# Redesigning a minibinder against a Streptococcus cytoplasmic protein

The starting design is a 67-residue minibinder with two helices joined by a long loop, all of which meet the target, a cytoplasmic protein from Streptococcus.

Target sequence: MTAISIIKPESYSTSHWSGGKTKELYISPKTSLYLERNFDFRLSSATVSLSESIFSDLRGYHRLIMTVDRSMTLLNLATHELKELDPFETFSFEGSDRIKSIGQCTDVNLIYNDNYLGQMEAVHKTNRSICSSMSIQMVYTLCDMTCTVDGQGAYLLKANHLLVIQNSSLSTPSKLELLPLKPCPKVIAIWAGLSCKKDSGYMIKGS

Starting design: QSIREEIAELIAQIARQIRTVKLVAENGGGNEKRPVNSDKPDPVDVRSDIAELRKLIRKLIAALEKL

Modelled complex:
């Protein structure tokens, strides 16, 4: 069974803080809280106005991060390694890693626990089809568009809408087709996928 | 039917937001990033979380008026 929903900006939980603004685009379970560390996965976007900040300690979680506007430098405080992250480049790190973020930017962050596998990618206007066997797929739009799922439905999405696709029992790939309304940016959306490890028979293939 | 489901959802969201306000006020750091060398609650964050609670309450009132 496939469930499809659209979440709109007025539904995002938004917090302003002295270093910026954070929008919680999606959290699962819906009854969980970021601060209680009782969530399975969370998708968020933050605009950070500080020149330096530190990622909070999230032991037991994995993180995927990208920026959507400017580059960001990531400093691992334990290893002293530097990573220069260009816009729409995905970087993976552990929630317990001590990472300093350098540079003002807007980011998108997917956090998930050990029960899940996660992916996150930018969707370009020139390559706007997504085929994935992830049981949960999310599309955060950066422009107005329509989306079809397996050739069916014309879901109308405005910029900053979140399309959520949930397959409850199958690892069968779903094909998403994104058709941006013009004019549109080079990157039209952020795609995030999650699958529960218990339900992911396809992951037994040794990856 | 649909409005009753909306009301139930808003009540659940309000309960979550009350817990958030308490945790931020007590512990600080309700965000994925924090300022370097900050140990106390961020008053901007506390005010913002209260404003979000107020927004949810307004939505609930509007939904109840349609009932």
């Amino acid at each position: 069974m496939t469930a499809i929903s659209i979440i709109k900006p007025e539904s995002y939980s938004t917090s302003h803080w002295s270093g910026g603004k954070t929008k919680e685009l999606y959290i699962s379970p819906k009854t969980s809280l970021y601060l209680e560390r009782n969530f399975d996965f969370r998708l968020s976007s933050a605009t950070v106005s500080l020149s330096e900040s530190i990622f909070s300690d999230l032991r037991g979680y994995h993180r995927l991060i990208m920026t959507v506007d400017r580059s960001m430098t990531l400093l691992n405080l334990a290893t002293h390694e530097l990573k220069e992250l260009d816009p729409f480049e995905t970087f993976s790190f552990e929630g317990s890693d001590r990472i300093k973020s350098i540079g003002q930017c807007t980011d998108v962050n997917l956090i998930y626990n050990d029960n899940y596998l996660g992916q996150m990618e930018a969707v370009h206007k020139t390559n706007r089809s997504i085929c994935s066997s992830m049981s949960i797929q999310m599309v955060y739009t950066l422009c107005d568009m329509t989306c079809t799922v397996d050739g069916q439905g014309a879901y109308l999405l405005k910029a900053n809408h979140l399309l959520v696709i949930q397959n409850s029992s199958l690892s069968t790939p779903s094909k998403l087709e994104l058709l941006p309304l013009k004019p549109c940016p080079k990157v039209i959306a952020i795609w995030a996928g999650l699958s529960c490890k218990k339900d992911s028979g396809y992951m037994i293939k040794g990856s | 039917q649909s409005i009753r489901e909306e009301i139930a959802e808003l009540i659940a969201q309000i309960a979550r937001q009350i817990r958030t306000v308490k945790l931020v006020a007590e512990n600080g750091g309700g965000n994925e990033k924090r300022p370097v060398n900050s140990d106390k609650p961020d008053p901007v964050d506390v005010r913002s979380d209260i404003a979000e609670l107020r927004k949810l309450i307004r939505k609930l009132i509007a939904a109840l008026e349609k009932l």

The binder's first helix rests on target residues K30 to E36, and its second on target S15 to S18. The loop runs along target I54 to S56 and reaches into the neighbouring strands. All structures and binding outcomes here are computed, not measured. Each design modifies the best one so far, called the template.

1. The first design combines R to K at position 16, in the first helix, with K to R at loop position 33. The old residues form salt bridges with target E24 and D107, respectively. In short, binding is predicted to improve, and this becomes the template. Binder K16 loses its bridge, while R33 keeps its own and adds a hydrogen bond to target S53 and packing against V48. Arginine's broader head may help, though the substitutions are not tested separately.

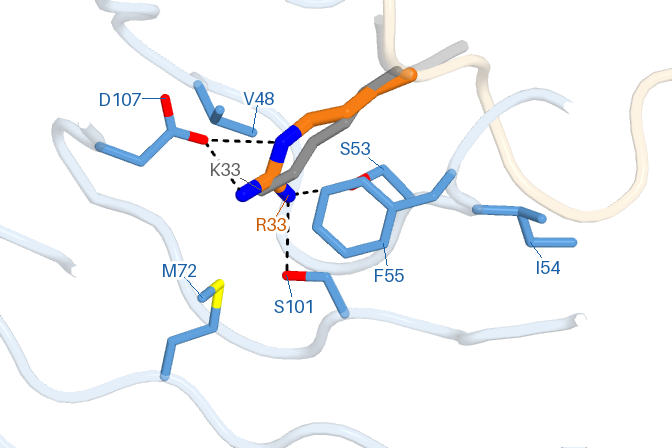
K to R at position 33, with the old side chain gray, the new one orange and target residues, including V48, S53 and D107, blue. The close-ups each come from a single predicted structure, whose polar contacts are dashed; the text follows the consensus of the predictions, so the two can differ.

2. The loop receives E to L at position 32, R to G at 33 and V to R at 36. The first two old residues pair with target R42, R63 and D107, and the valine lies against target I54. Versus the template, this is predicted to be the weaker binder. The model cannot place it reliably, so its contacts are unknown; losing the charge pairs is a plausible cause.

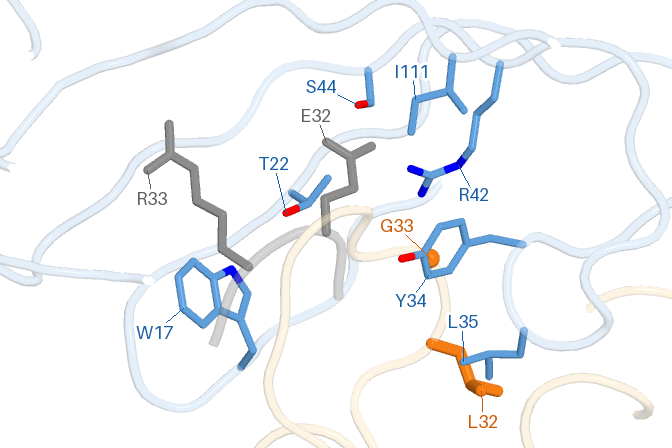
E to L at position 32 and R to G at 33, laid onto the template's pose near target Y34, R42 and S44.

3. Next come A to L at position 12, G to S at 29 and D to A at 49, where no old residue holds a steady contact. The computed result is probably tighter binding, and all three carry forward. Binder L12, in the first helix, lies against target K30 and T31, whereas binder S29 only grazes the target and A49 stays free. Leucine's extra nonpolar surface may contribute.

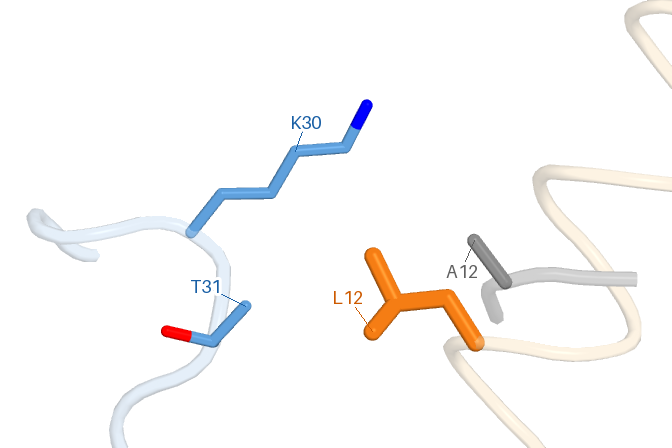
A to L at position 12, beside target K30 and T31.

4. This design makes N to A at position 31, V to I at 44 and D to E at 45. The asparagine hydrogen-bonds to target S15 and T22; the other two sit in the second helix near target H16 and W17. According to the model, the combination likely enhances binding, and it is kept. Binder A31 gives up those two bonds, but all three new residues touch target W17. Better packing around that ring may outweigh the loss.

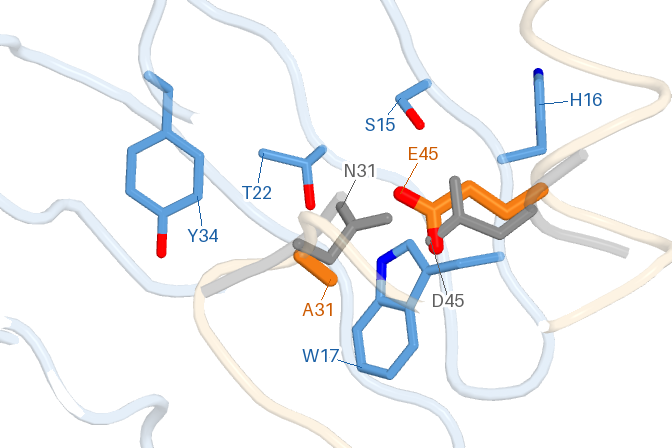
N to A at position 31 and D to E at 45, near target S15, W17 and T22.

5. V to N at position 36 replaces a loop residue resting on target E52 and I54. The prediction, in brief, is no real change, so the template stands. Asparagine makes no lasting contact, suggesting that the valine's packing adds little.

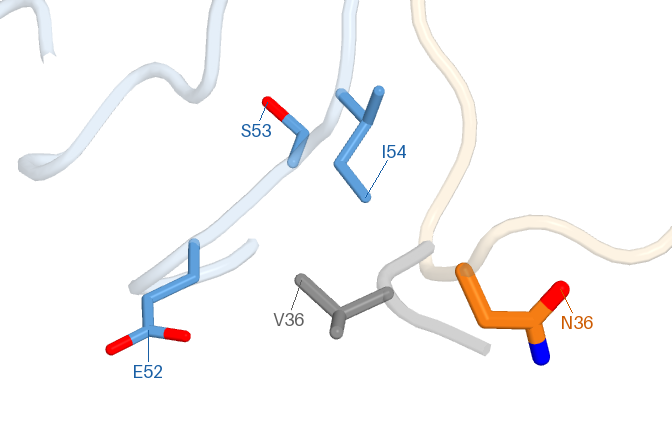
V to N at position 36, beside target E52, S53 and I54.

6. E to D at position 9 shortens a first-helix acid paired with target K30. Compared with the template, this is modelled as an equally good binder, and it is not adopted. The salt bridge survives, so either length apparently serves.

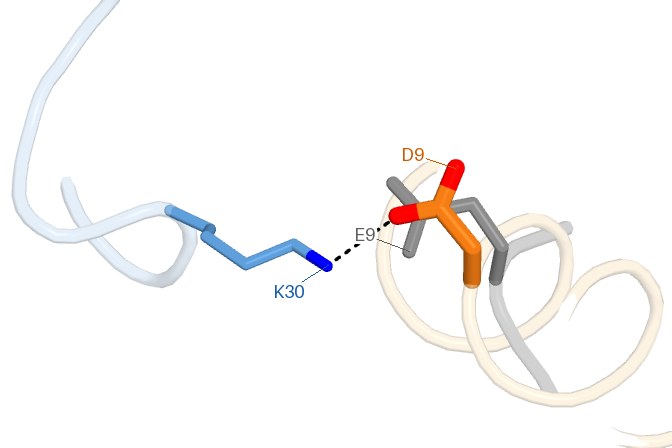
E to D at position 9, beside target K30.

7. K to R at position 59 alters a second-helix residue that only brushes target E10. The design is expected to bind about as tightly, and lysine stays. Arginine hydrogen-bonds to the backbone of target E10, a contact perhaps too peripheral to matter.

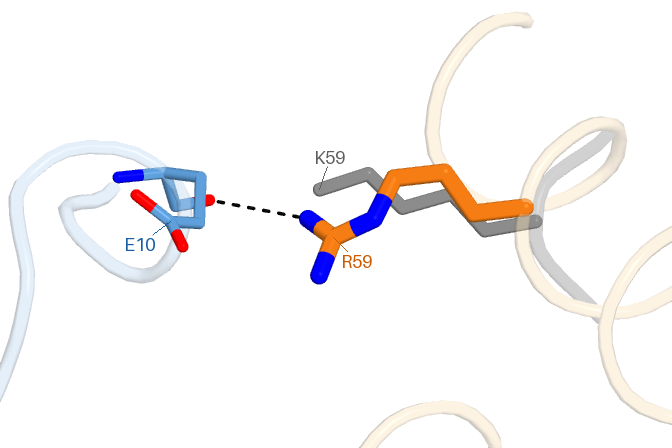
K to R at position 59, beside target E10.

8. Here the substitutions are E to W at position 9, R to E at 34 and E to D at 45. The old residues contact target K30, the I54 backbone and W17, respectively. The model indicates greatly diminished binding, and the design is dropped. Binder W9 meets target S11, and binder E34 gains a salt bridge with target R98. The K30 bridge and position 45's packing disappear, however, and binder E32 loses target N109 and I111. Together these losses may outweigh the new charge pair.

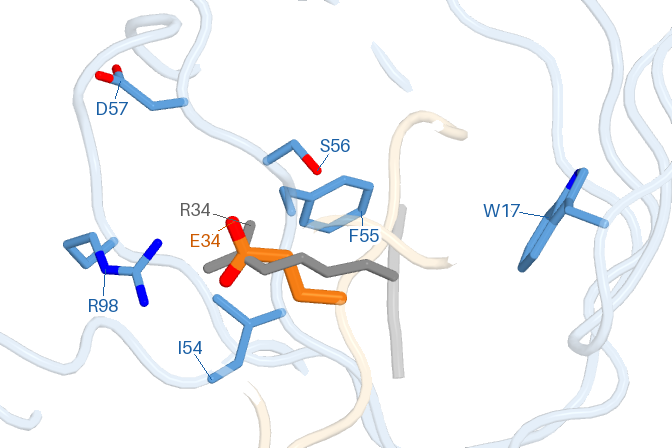
R to E at position 34, near target I54, S56 and R98.

9. L to F at position 12 accompanies R to Q at 33 and E to D at 45. The leucine touches target K30 and T31, the arginine pairs with D107, and the glutamate lies against W17. The short verdict is worse predicted binding, leaving the template unchanged. Phenylalanine keeps leucine's partners, but neutral glutamine cannot form the salt bridge, and aspartate scarcely reaches target W17. Either loss could be responsible.

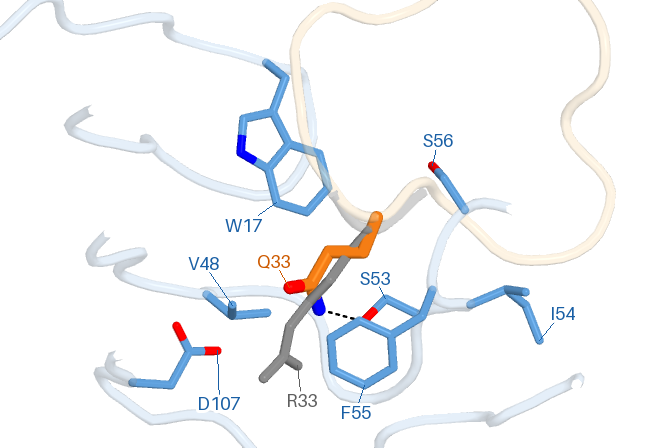
R to Q at position 33, near target S53, F55 and D107.

10. The loop takes G to A at position 30 and E to D at 32. The glycine skims target Y34 and L35, while the glutamate pairs with target R42 and hydrogen-bonds to S44 and N109. Against the template, this is predicted to be the stronger binder, and it takes over. The backbone of binder A30 now bonds to target R42. Binder D32 keeps target S56, R63 and N109, but loses the salt bridge and sits near the like-charged target D107. These contacts do not readily explain the gain.

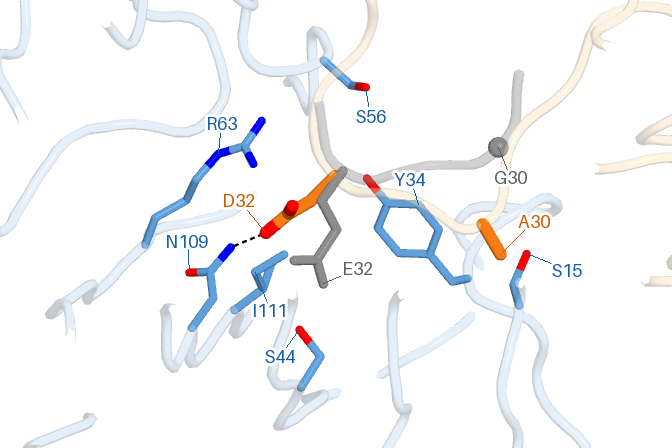
G to A at position 30 and E to D at 32, near target Y34, S56, R63 and N109.

11. K to R at position 16 and D to E at 32 restore two starting residues. The lysine bonds to the backbone of target K30 and S32, and the aspartate to target N109. The pair is computed to leave the binder holding less tightly, and is discarded. Salt bridges to target E24 and R42 both return, while binder L12 loses target K30. The contacts give no clear reason, though the shorter residues may fit with less strain.

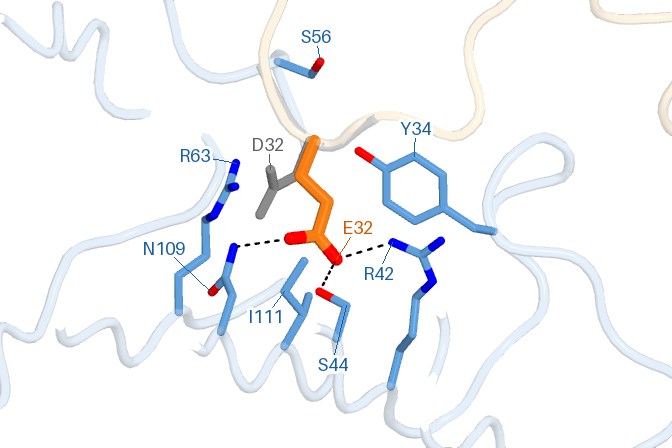
D to E at position 32, near target R42, S44 and N109.

12. A to M at position 30 enlarges a residue whose only contact is its backbone bond to target R42. By the model's account, this likely enhances binding, and it carries forward. Methionine keeps that bond and settles against target S15 and L35. Its flexible, nonpolar side chain probably fills space that alanine cannot reach.

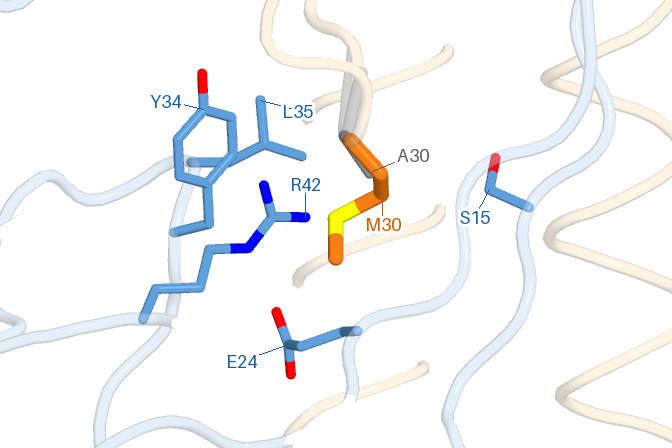
A to M at position 30, near target S15, L35 and R42.

13. M to G at position 30 removes the side chain lying against target S15 and L35. Put briefly, predicted binding is worse, so methionine stays. Glycine retains the backbone bond to target R42, which supports side-chain packing as the source of methionine's advantage.

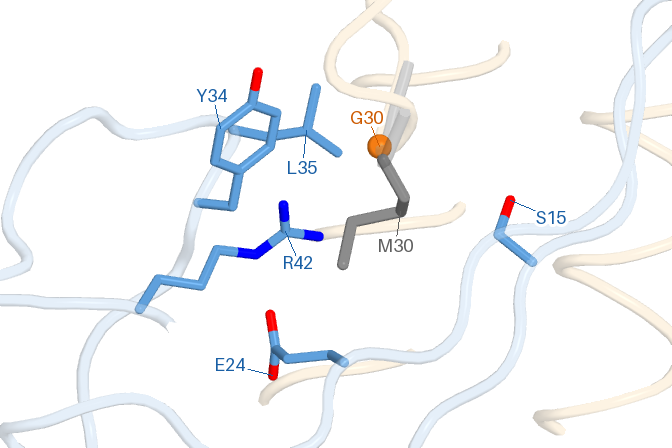
M to G at position 30, near target S15, L35 and R42.

14. R to K at position 34 changes a loop residue bonded backbone to backbone with target I54. Beside the template, this is predicted to be an equally good binder, and arginine remains. The bond persists, as expected for a contact that does not use the side chain.

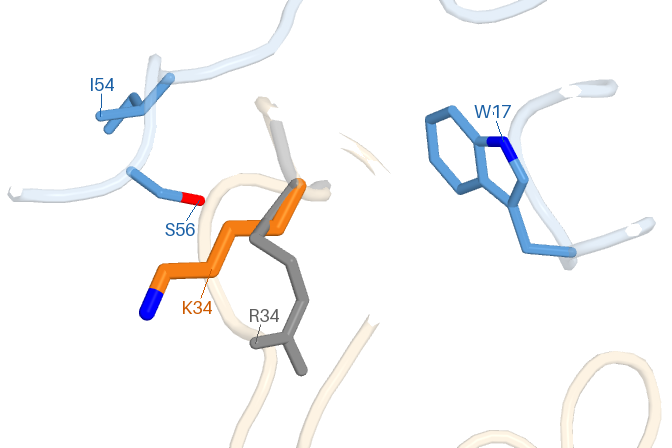
R to K at position 34, near target W17, I54 and S56.

15. E to Q at position 26 joins R to K at 34 and K to R at 59. The glutamate has no steady partner, the arginine bonds to target I54, and the lysine brushes target E10. Modelled binding is about as tight, and the template holds. Binder Q26 stays free, K34 keeps the backbone bond and R59 only grazes the target, which probably explains the tolerance.

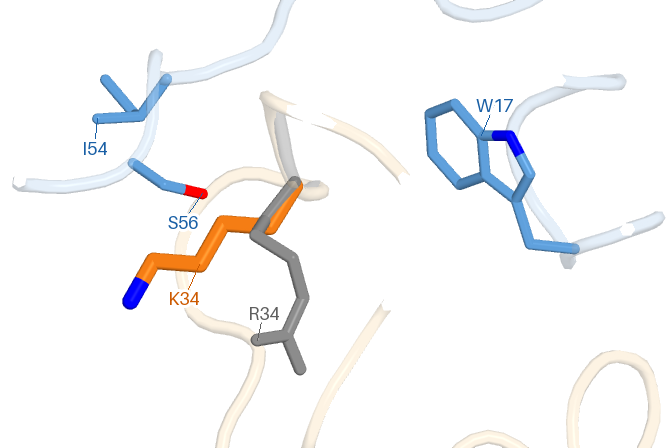
R to K at position 34 in the combined design, near target W17, I54 and S56.

16. This design makes R to A at position 19, D to E at 42 and K to F at 55. The arginine pairs with target E36 and rests on L33, the aspartate grips target S18, and the lysine has no steady contact. The model points to greatly diminished binding, so the design is set aside. Binder A19 loses the salt bridge, E42 retains only part of the grip, and F55 hardly reaches target E10. Binder M30 also loses its bond to target R42. Loosening several anchors at once probably explains the drop.

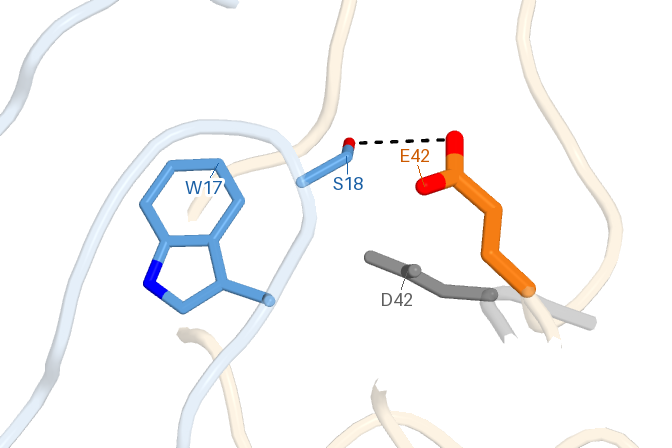
D to E at position 42, beside target W17 and S18.

The best overall is design 12, which has a confidently modelled interface and is predicted to bind far better than the start.

Final design: QSIREEIAELILQIAKQIRTVKLVAENGSMADRRPVNSDKPDPIEVRSAIAELRKLIRKLIAALEKL

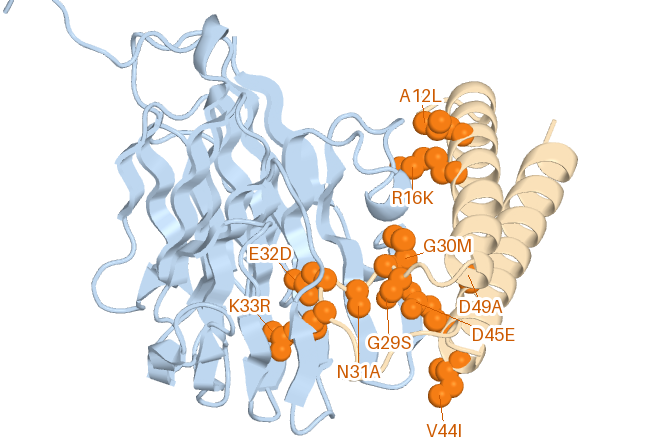
The final complex, with the target pale blue, the binder pale orange and side chains that differ from the start as orange spheres.

The predictions favor an interface centred on binder loop positions 30 to 34. The clearest preference, tested in isolation, is a long nonpolar side chain at position 30, with methionine reaching target S15 and L35. Evidence from combined substitutions favors small alanine at 31, short acidic aspartate at 32, and positive arginine at 33 facing target D107. Position 34 works through its backbone and accepts arginine or lysine.

Around this core, the favored design sets binder L12, K16 and R19 against target K30 to E36, binder D42 against target S18, and binder I44 and E45 against target W17. Binder positions 9, 36 and 59 tolerate the single substitutions tried. The predictions disfavor glycine at 30 and combinations that strip the charge from 9, 19, 32 or 33, shorten 45 or lengthen 42. An added salt bridge does not by itself ensure better predicted binding.